Q: The target is a FlgD/Vpr Ig-like domain-containing protein from a Poribacteria bacterium.

Target sequence: MDKIQALDSANLKPDSLTCQPRVFSPKGNAFSTHTTISFTLDQPANVSVKVYNVAGQLVEWMAQQQTFSSGKQAIRWNGRDSDGEVVATGLYIVTVTVGDQRQDKVVNVWNH

Starting nanobody binder, numbered sequentially: DVQLVESGGGLVQAGGSLRVSCAASGRRAYFKAMGWFRQAPGKEREFVAAIQSNVERTYYADSVKGRFTISRDSAKNTVYLQMNSLKPEDTAVYYCAATRLPPGNYYYDESKYDYWGQGTQVTVSS

Co-folded model of the target and the binder:
């Protein structure tokens, strides 16, 4: 029988990162104009949230070691980069990091 | 160049309300982290409120919690501070500030804000 110790507990609940919808259209009417990035914390923690393009370039740094409460957390990405410009159509990687824990999800921006 | 322009200051009786605005304009004037600071005569500038839009967070100094509300109209690149139940000790020049840093826990630290308006006077009479 395995024991779970506090040192092995992740503040970021495993496999809790979701982005809904997975396809969205910042400018179009065919899809939602944003995606909701959700993740679950078992305790308050400092969280970083970043978005990268498939070339590995940072597109947006949505949170930098910012304190989030325990439970299900959500923030929205409207498909704009750090300059406020709508990003190109394509795949993007949403990354959530808490300490040593990291989860990634792919979203699709479709500019119709 | 970025410009922050405050407006809406004035004279108001104690217990009254006032709304101040801050419009950001110019090249690359998109900010996700903006705030309000104030300076009364003879005092150090102090934190009032901050908004970090993409994380949907607002922060307030203890002295204004429950009385002041910060909000943002991202379409107009404008931040508002609704000030209710005003007291004479709220009398100050209110400064709008912005930073290109990602949203984070620095919200109260004026040294993290690189862009500042000229300020708008708020005077609360007895």
């Amino acid at each position: 029988m395995d024991k779970i110790q506090a040192l092995d507990s992740a503040n970021l609940k495993p496999d809790s990162l979701t982005c809904q919808p997975r396809v969205f259209s910042p400018k179009g009417n065919a899809f939602s104009t944003h995606t909701t990035i959700s993740f679950t914390l078992d305790q308050p923690a400092n969280v970083s949230v970043k978005v990268y393009n498939v070339a590995g370039q940072l597109v947006e740094w949505m949170a930098q070691q910012q304190t989030f409460s325990s439970g299900k957390q959500a923030i929205r990405w409207n498909g704009r980069d750090s300059d406020g410009e709508v990003v190109a159509t394509g795949l993007y990687i949403v990354t959530v990091t808490v300490g040593d824990q990291r989860q990634d999800k792919v979203v699709n921006v479709w500019n119709h | 160049d970025v410009q922050l322009v405050e407006s809406g200051g004035g004279l108001v009786q104690a217990g009254g309300s006032l709304r101040v605005s801050c419009a950001a304009s110019g090249r690359r004037a998109y900010f996700k982290a903006m705030g309000w600071f104030r300076q009364a005569p003879g005092k150090e500038r102090e934190f009032v409120a901050a908004i970090q839009s993409n994380v949907e967070r607002t922060y307030y100094a203890d002295s204004v919690k429950g009385r002041f509300t910060i909000s943002r109209d991202s379409a107009k690149n404008t931040v508002y501070l609704q000030m209710n139940s005003l007291k004479p000790e709220d009398t100050a020049v209110y400064y709008c500030a912005a930073t290109r840093l990602p949203p984070g826990n620095y919200y109260y630290d004026e040294s993290k804000y690189d862009y500042w308006g000229q300020g708008t006077q708020v005077t609360v009479s007895s």

A: All structures and binding effects discussed here are computed predictions, not measurements.

Q: The binder's N105, in CDR3, hydrogen-bonds to the target's Q65 backbone and to T67, including its backbone, and rests against Q66. What does N105A do to binding?

A: Predicted binding becomes much weaker. No reliable bound arrangement emerges, probably because alanine lacks the amide that fastens the loop to this strand.

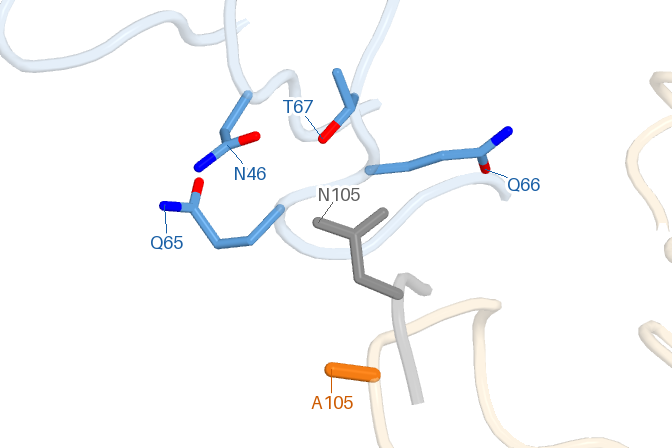
N105A near target Q65, Q66 and T67, with the old side chain gray, the new one orange and target residues blue. The close-ups each come from a single predicted structure, whose polar contacts are dashed; a bond that most other predictions lack is treated as absent in the text.

Q: The binder's T99, also in CDR3, has no lasting target contact. How would affinity compare with T99S?

A: Predicted affinity is roughly unchanged. Serine stays clear of the target too, so the lost methyl seems unimportant. The starting design remains the best so far.

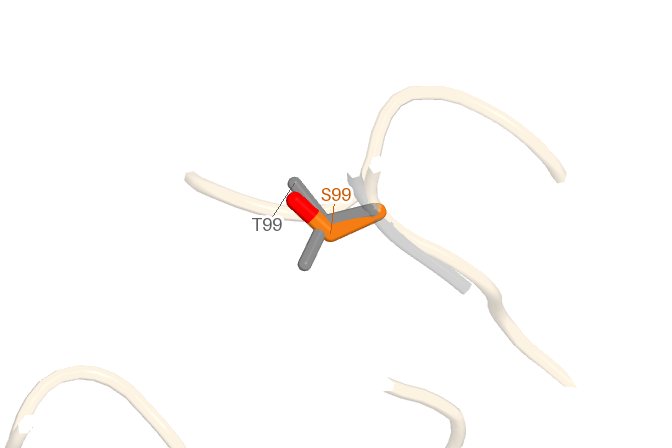
T99S, with no target residue close enough to draw.

Q: Does N105Q, lengthening the amide side chain that bonds to target Q65 and T67, make the binder stickier?

A: No, it is predicted to be far less sticky. Glutamine only grazes target Q65, Q66 and T67, and the binder's N54 loses its packing on target M62. The extra methylene probably misplaces the amide.

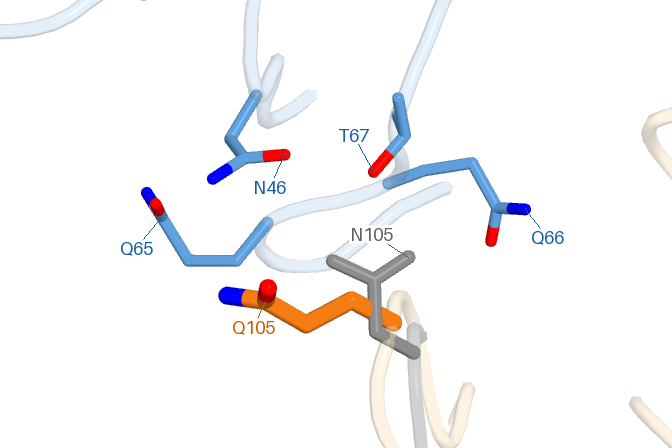
N105Q near target Q65, Q66 and T67.

Q: The binder's N54 in CDR2 and P103 in CDR3 both lie against target M62, and P103 bonds backbone to backbone with Q64. Would N54Q/P103A outcompete the best design so far?

A: Plausibly yes. It is predicted to bind better, and both substitutions carry forward. Q54 keeps the M62 contact, hydrogen-bonds to target E60 and pairs its backbone with R76. A103 touches target A63 and makes backbone bonds with both M62 and Q64. Replacing proline frees a backbone NH, which may suit this strand, but neither substitution can be credited alone.

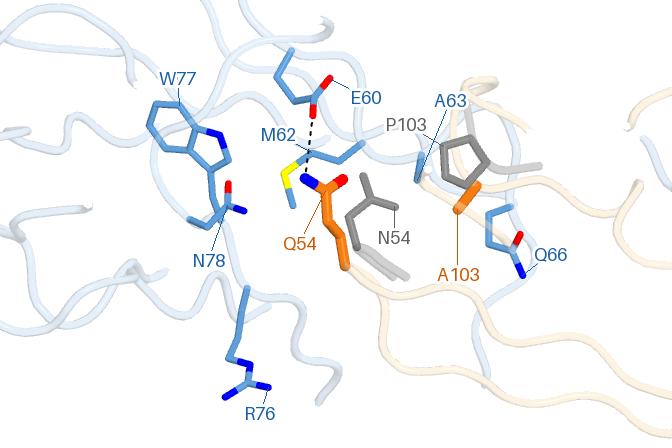
N54Q/P103A near target E60, M62, A63 and R76.

Q: In this new best design, N105 still bonds to target Q65 and T67. What is the consequence of N105T?

A: Computed binding becomes much weaker. Threonine hardly reaches target Q65, Q66 or T67. Its short, branched side chain apparently cannot reproduce asparagine's bonds, despite being polar.

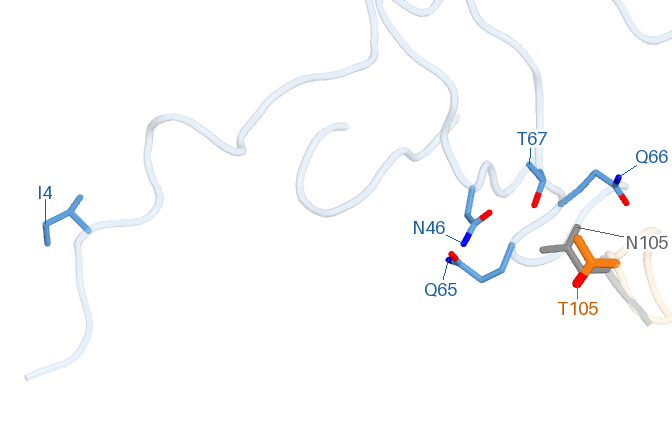
N105T near target Q65, Q66 and T67.

Q: Neither Y107 nor Y108 in the binder's CDR3 touches the target consistently. Imagine Y107F/Y108G: how would its affinity compare?

A: Predicted affinity is comparable, and the pair is not kept. F107 brushes target Q66, G108 stays clear, and the binder's Q54 loses its backbone bond to target R76. These tyrosines seem to contribute little directly.

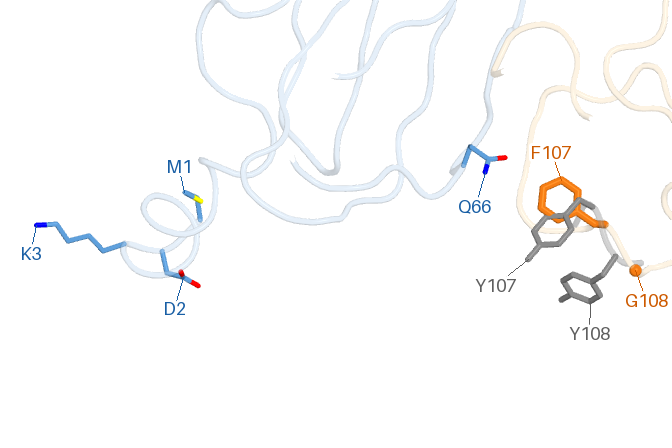
Y107F/Y108G near target M1, D2, K3 and Q66.

Q: The binder's P102 in CDR3 sits against target W61, A63 and Q64. Does P102F make it stickier?

A: No, the modelled binder is much less sticky. Phenylalanine merely skims target Q64, and the neighboring binder residue A103 loses its backbone bond to M62. Proline's compact, rigid ring probably shapes the loop to fit here.

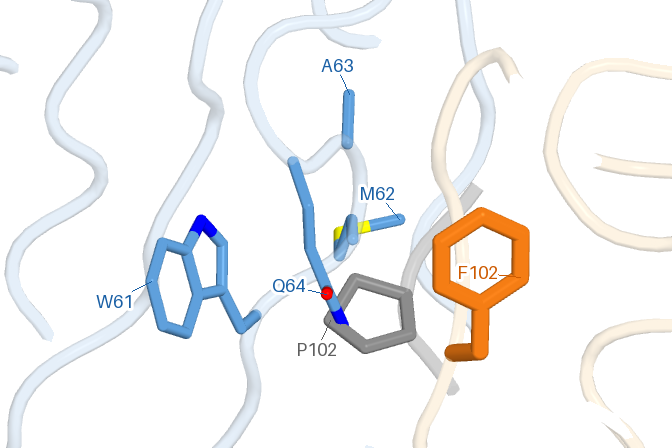
P102F near target W61, M62, A63 and Q64.

Q: The binder's R28 in CDR1 forms a salt bridge with target D83, while N105 holds Q65 and T67. Would R28P/N105Q outcompete the best design so far?

A: No, it is predicted to lose by a wide margin. P28 has no charge and only grazes the target loop around D83. Q105 bonds to target Q66 and the T67 backbone, but not Q65. Since N105Q alone fares badly, the cost of R28P is unclear.

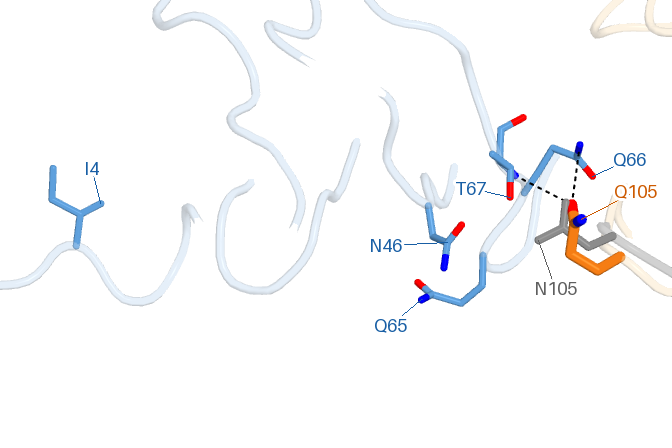
N105Q near target Q65, Q66 and T67.

Q: What happens to binding with N105P, which puts a ring in place of the amide bonded to target Q65 and T67?

A: Predicted binding becomes weaker, though the drop is smaller than for the other replacements here. Proline cannot donate hydrogen bonds and makes only glancing contact with target Q64, Q65 and Q66. The contacts do not explain why it costs less.

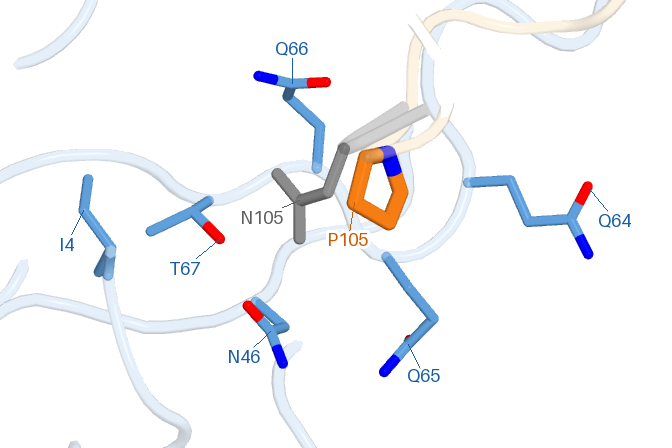
N105P near target Q64, Q65, Q66 and T67.

Q: The binder's A103 touches target A63 and pairs its backbone with M62 and Q64. How would affinity compare with A103F?

A: Predicted affinity is higher, making this the best design so far. Phenylalanine keeps the backbone bonds and lies against target Q66, so added packing may explain the gain. CDR1 contacts shift too: the binder's R27 gains a salt bridge with target E85, and R28 trades its D83 salt bridge for a bond to that residue's backbone.

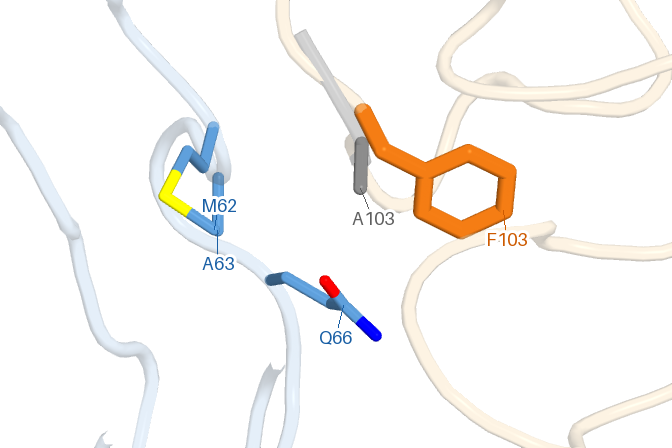
A103F near target M62, A63 and Q66.

Q: Does F103Y, adding a hydroxyl to the ring resting on target Q66, make the binder stickier?

A: No, it is predicted to be far less sticky. Tyrosine retains the backbone bonds and packs against target M62, A63 and Q66, while the binder's N105 loses its packing on Q66. The contacts do not readily explain so large a drop, though the hydroxyl may be crowded or lack a partner.

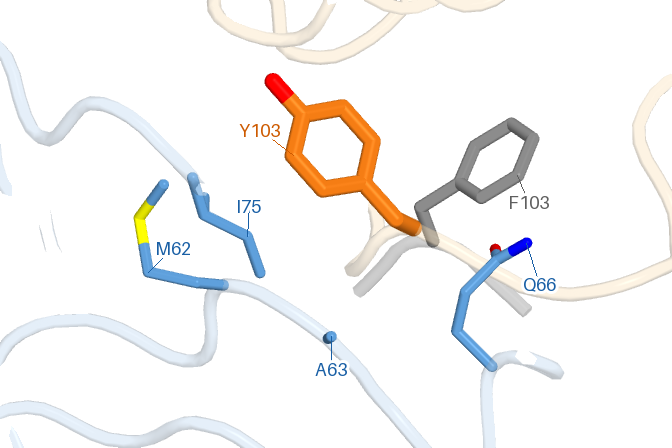
F103Y near target M62, A63, Q66 and I75.

Q: The binder's P102 now rests on target W61, and F103 engages M62, Q64 and Q66. Would P102Y/F103N outcompete the best design so far?

A: No, it is expected to lose heavily, and no dependable complex is predicted. Losing both proline's rigidity and phenylalanine's nonpolar surface may unsettle the loop, but their shares cannot be separated.

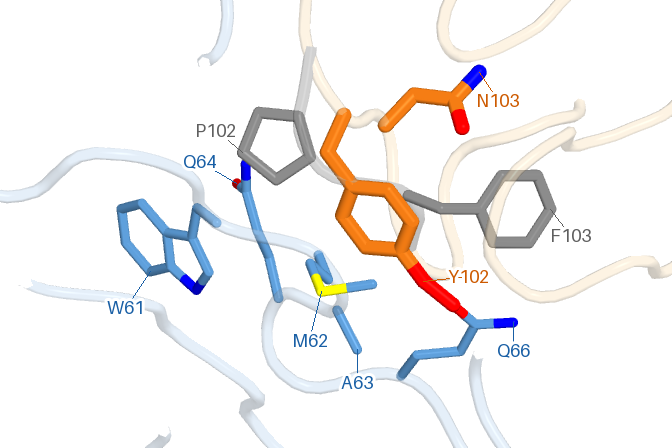
P102Y/F103N near target W61, M62, Q64 and Q66.

Q: The binder's G104 in CDR3 lightly brushes target Q64 and Q66. What consequence does G104S have?

A: Predicted binding becomes stronger, and the substitution carries forward. Serine touches the same residues just as lightly, so contacts do not explain the gain. It may steady the loop, being less flexible than glycine.

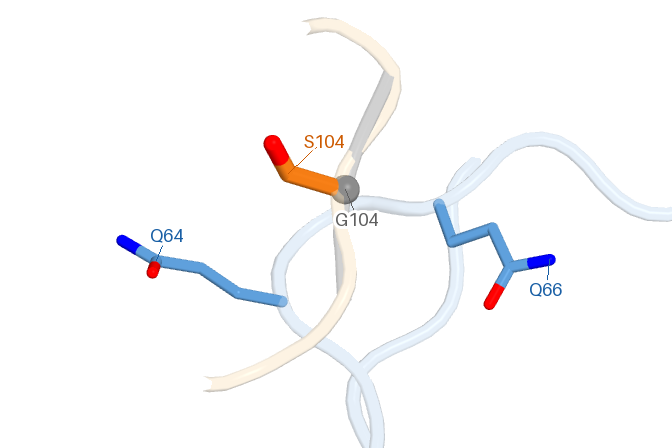
G104S near target Q64 and Q66.

Q: The binder's Q54 pairs its backbone with target R76. Imagine a version differing only by Q54V: how would its affinity compare?

A: Predicted affinity is much lower. Valine packs against target M62, but the R76 bond disappears, as does the salt bridge from binder R27 to target E85. Branching close to the backbone may disturb how CDR2 meets the strand.

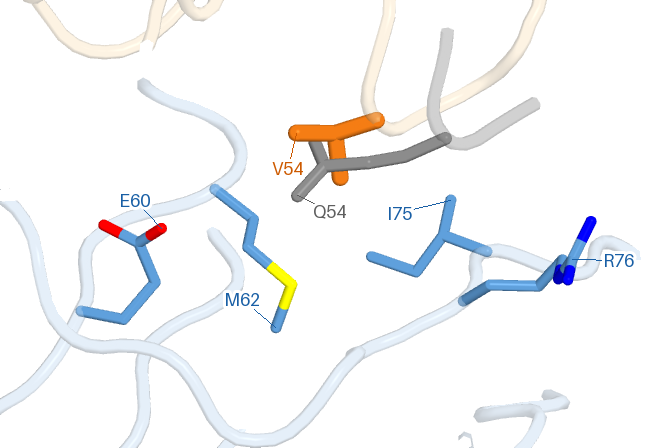
Q54V near target E60, M62, I75 and R76.

Q: The binder's Y30 in CDR1 packs against and hydrogen-bonds to target R80. Its R100 in CDR3 bonds to the target's S82 backbone and touches D83. Does Y30E/R100L make it stickier?

A: No, it is predicted to be much less sticky. E30 touches target R80 and G84 without forming a salt bridge, and L100 scarcely meets S82. Adding negative charge and removing positive charge probably suits this acidic loop poorly, although neither substitution is tested alone.

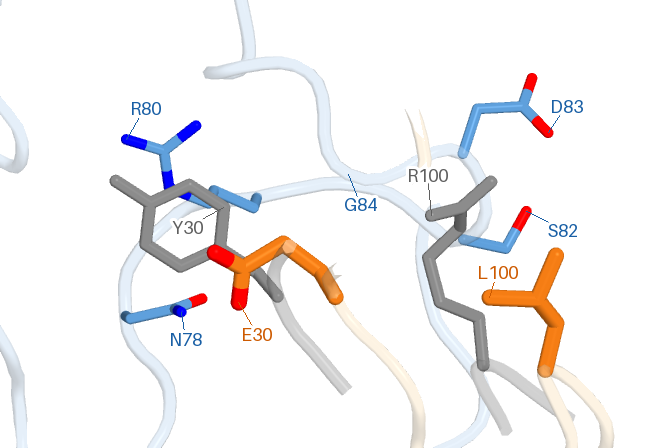
Y30E/R100L near target R80, S82, D83 and G84.

Q: Would P102G, removing the ring that rests on target W61, outcompete the best design so far?

A: No, it is predicted to fall far behind, with no trustworthy bound arrangement. Both a larger and a smaller residue fare badly here, suggesting that proline's particular shape and stiffness matter.

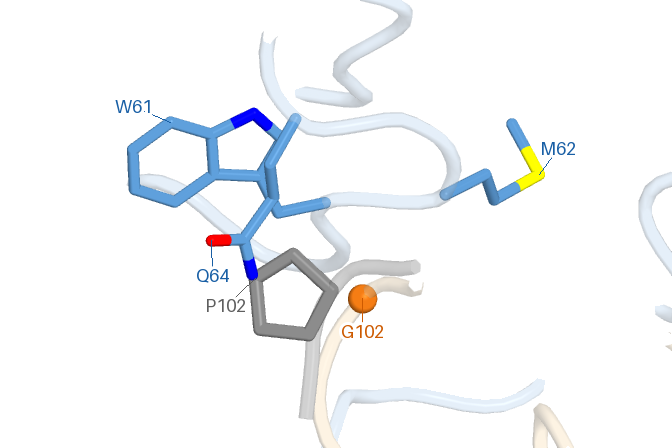
P102G near target W61, M62 and Q64.

Q: The binder's Y59 in CDR2 hydrogen-bonds to target Q66, and R100 engages S82 and D83. What does Y59R/R100K do to binding?

A: Computed binding becomes much weaker. R59 only skims target Q66 and T67, and K100 has no lasting contact. Lysine keeps the charge but may lack arginine's reach and bonding geometry. Either substitution could account for the loss.

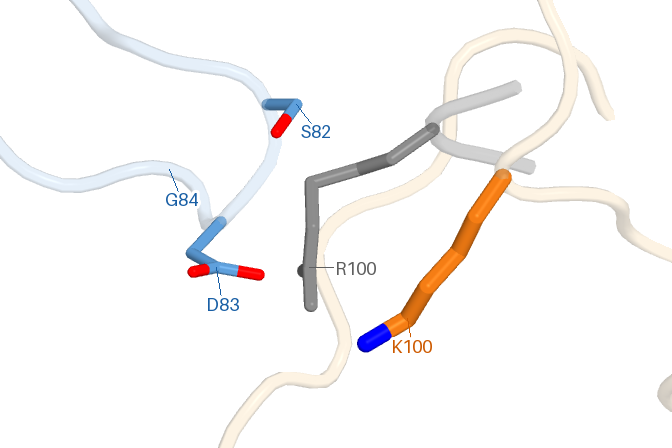
R100K near target S82, D83 and G84.

Q: Which design is best overall?

A: The one carrying N54Q/P103F/G104S relative to the start. It is predicted to bind far better than the starting design, and its interface is modelled with confidence.

Final sequence: DVQLVESGGGLVQAGGSLRVSCAASGRRAYFKAMGWFRQAPGKEREFVAAIQSQVERTYYADSVKGRFTISRDSAKNTVYLQMNSLKPEDTAVYYCAATRLPFSNYYYDESKYDYWGQGTQVTVSS

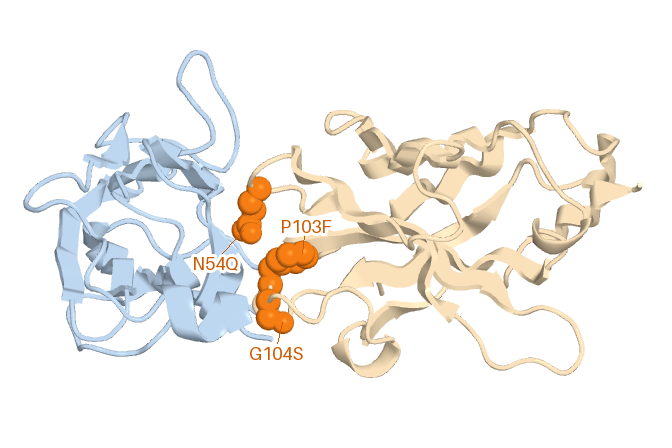
The whole final complex, with the target pale blue, the binder pale orange and side chains that differ from the start as orange spheres.

Q: What does this target want from a binder?

A: The predictions favor a CDR3 fitted closely to the target's stretch from W61 to T67. That means proline at binder position 102 against W61, phenylalanine at 103 packing on Q66 while its backbone pairs with M62 and Q64, serine rather than glycine at 104, and asparagine at 105 bonding to Q65 and T67.

In CDR2, they favor glutamine over valine at 54, beside target R76. The best design also uses binder Q52 and Y59 to bond to target Q66, and K32 to pair with E60. Binder R27, R28, Y30 and R100 hold the target loop from R80 to E85, where arginines seem well suited, though these positions are never changed singly. Binder positions 99, 107 and 108 tolerate the substitutions tried.

The predictions argue against replacing the binder's P102 or N105, adding a hydroxyl to F103, or making the surface facing that acidic loop more negative.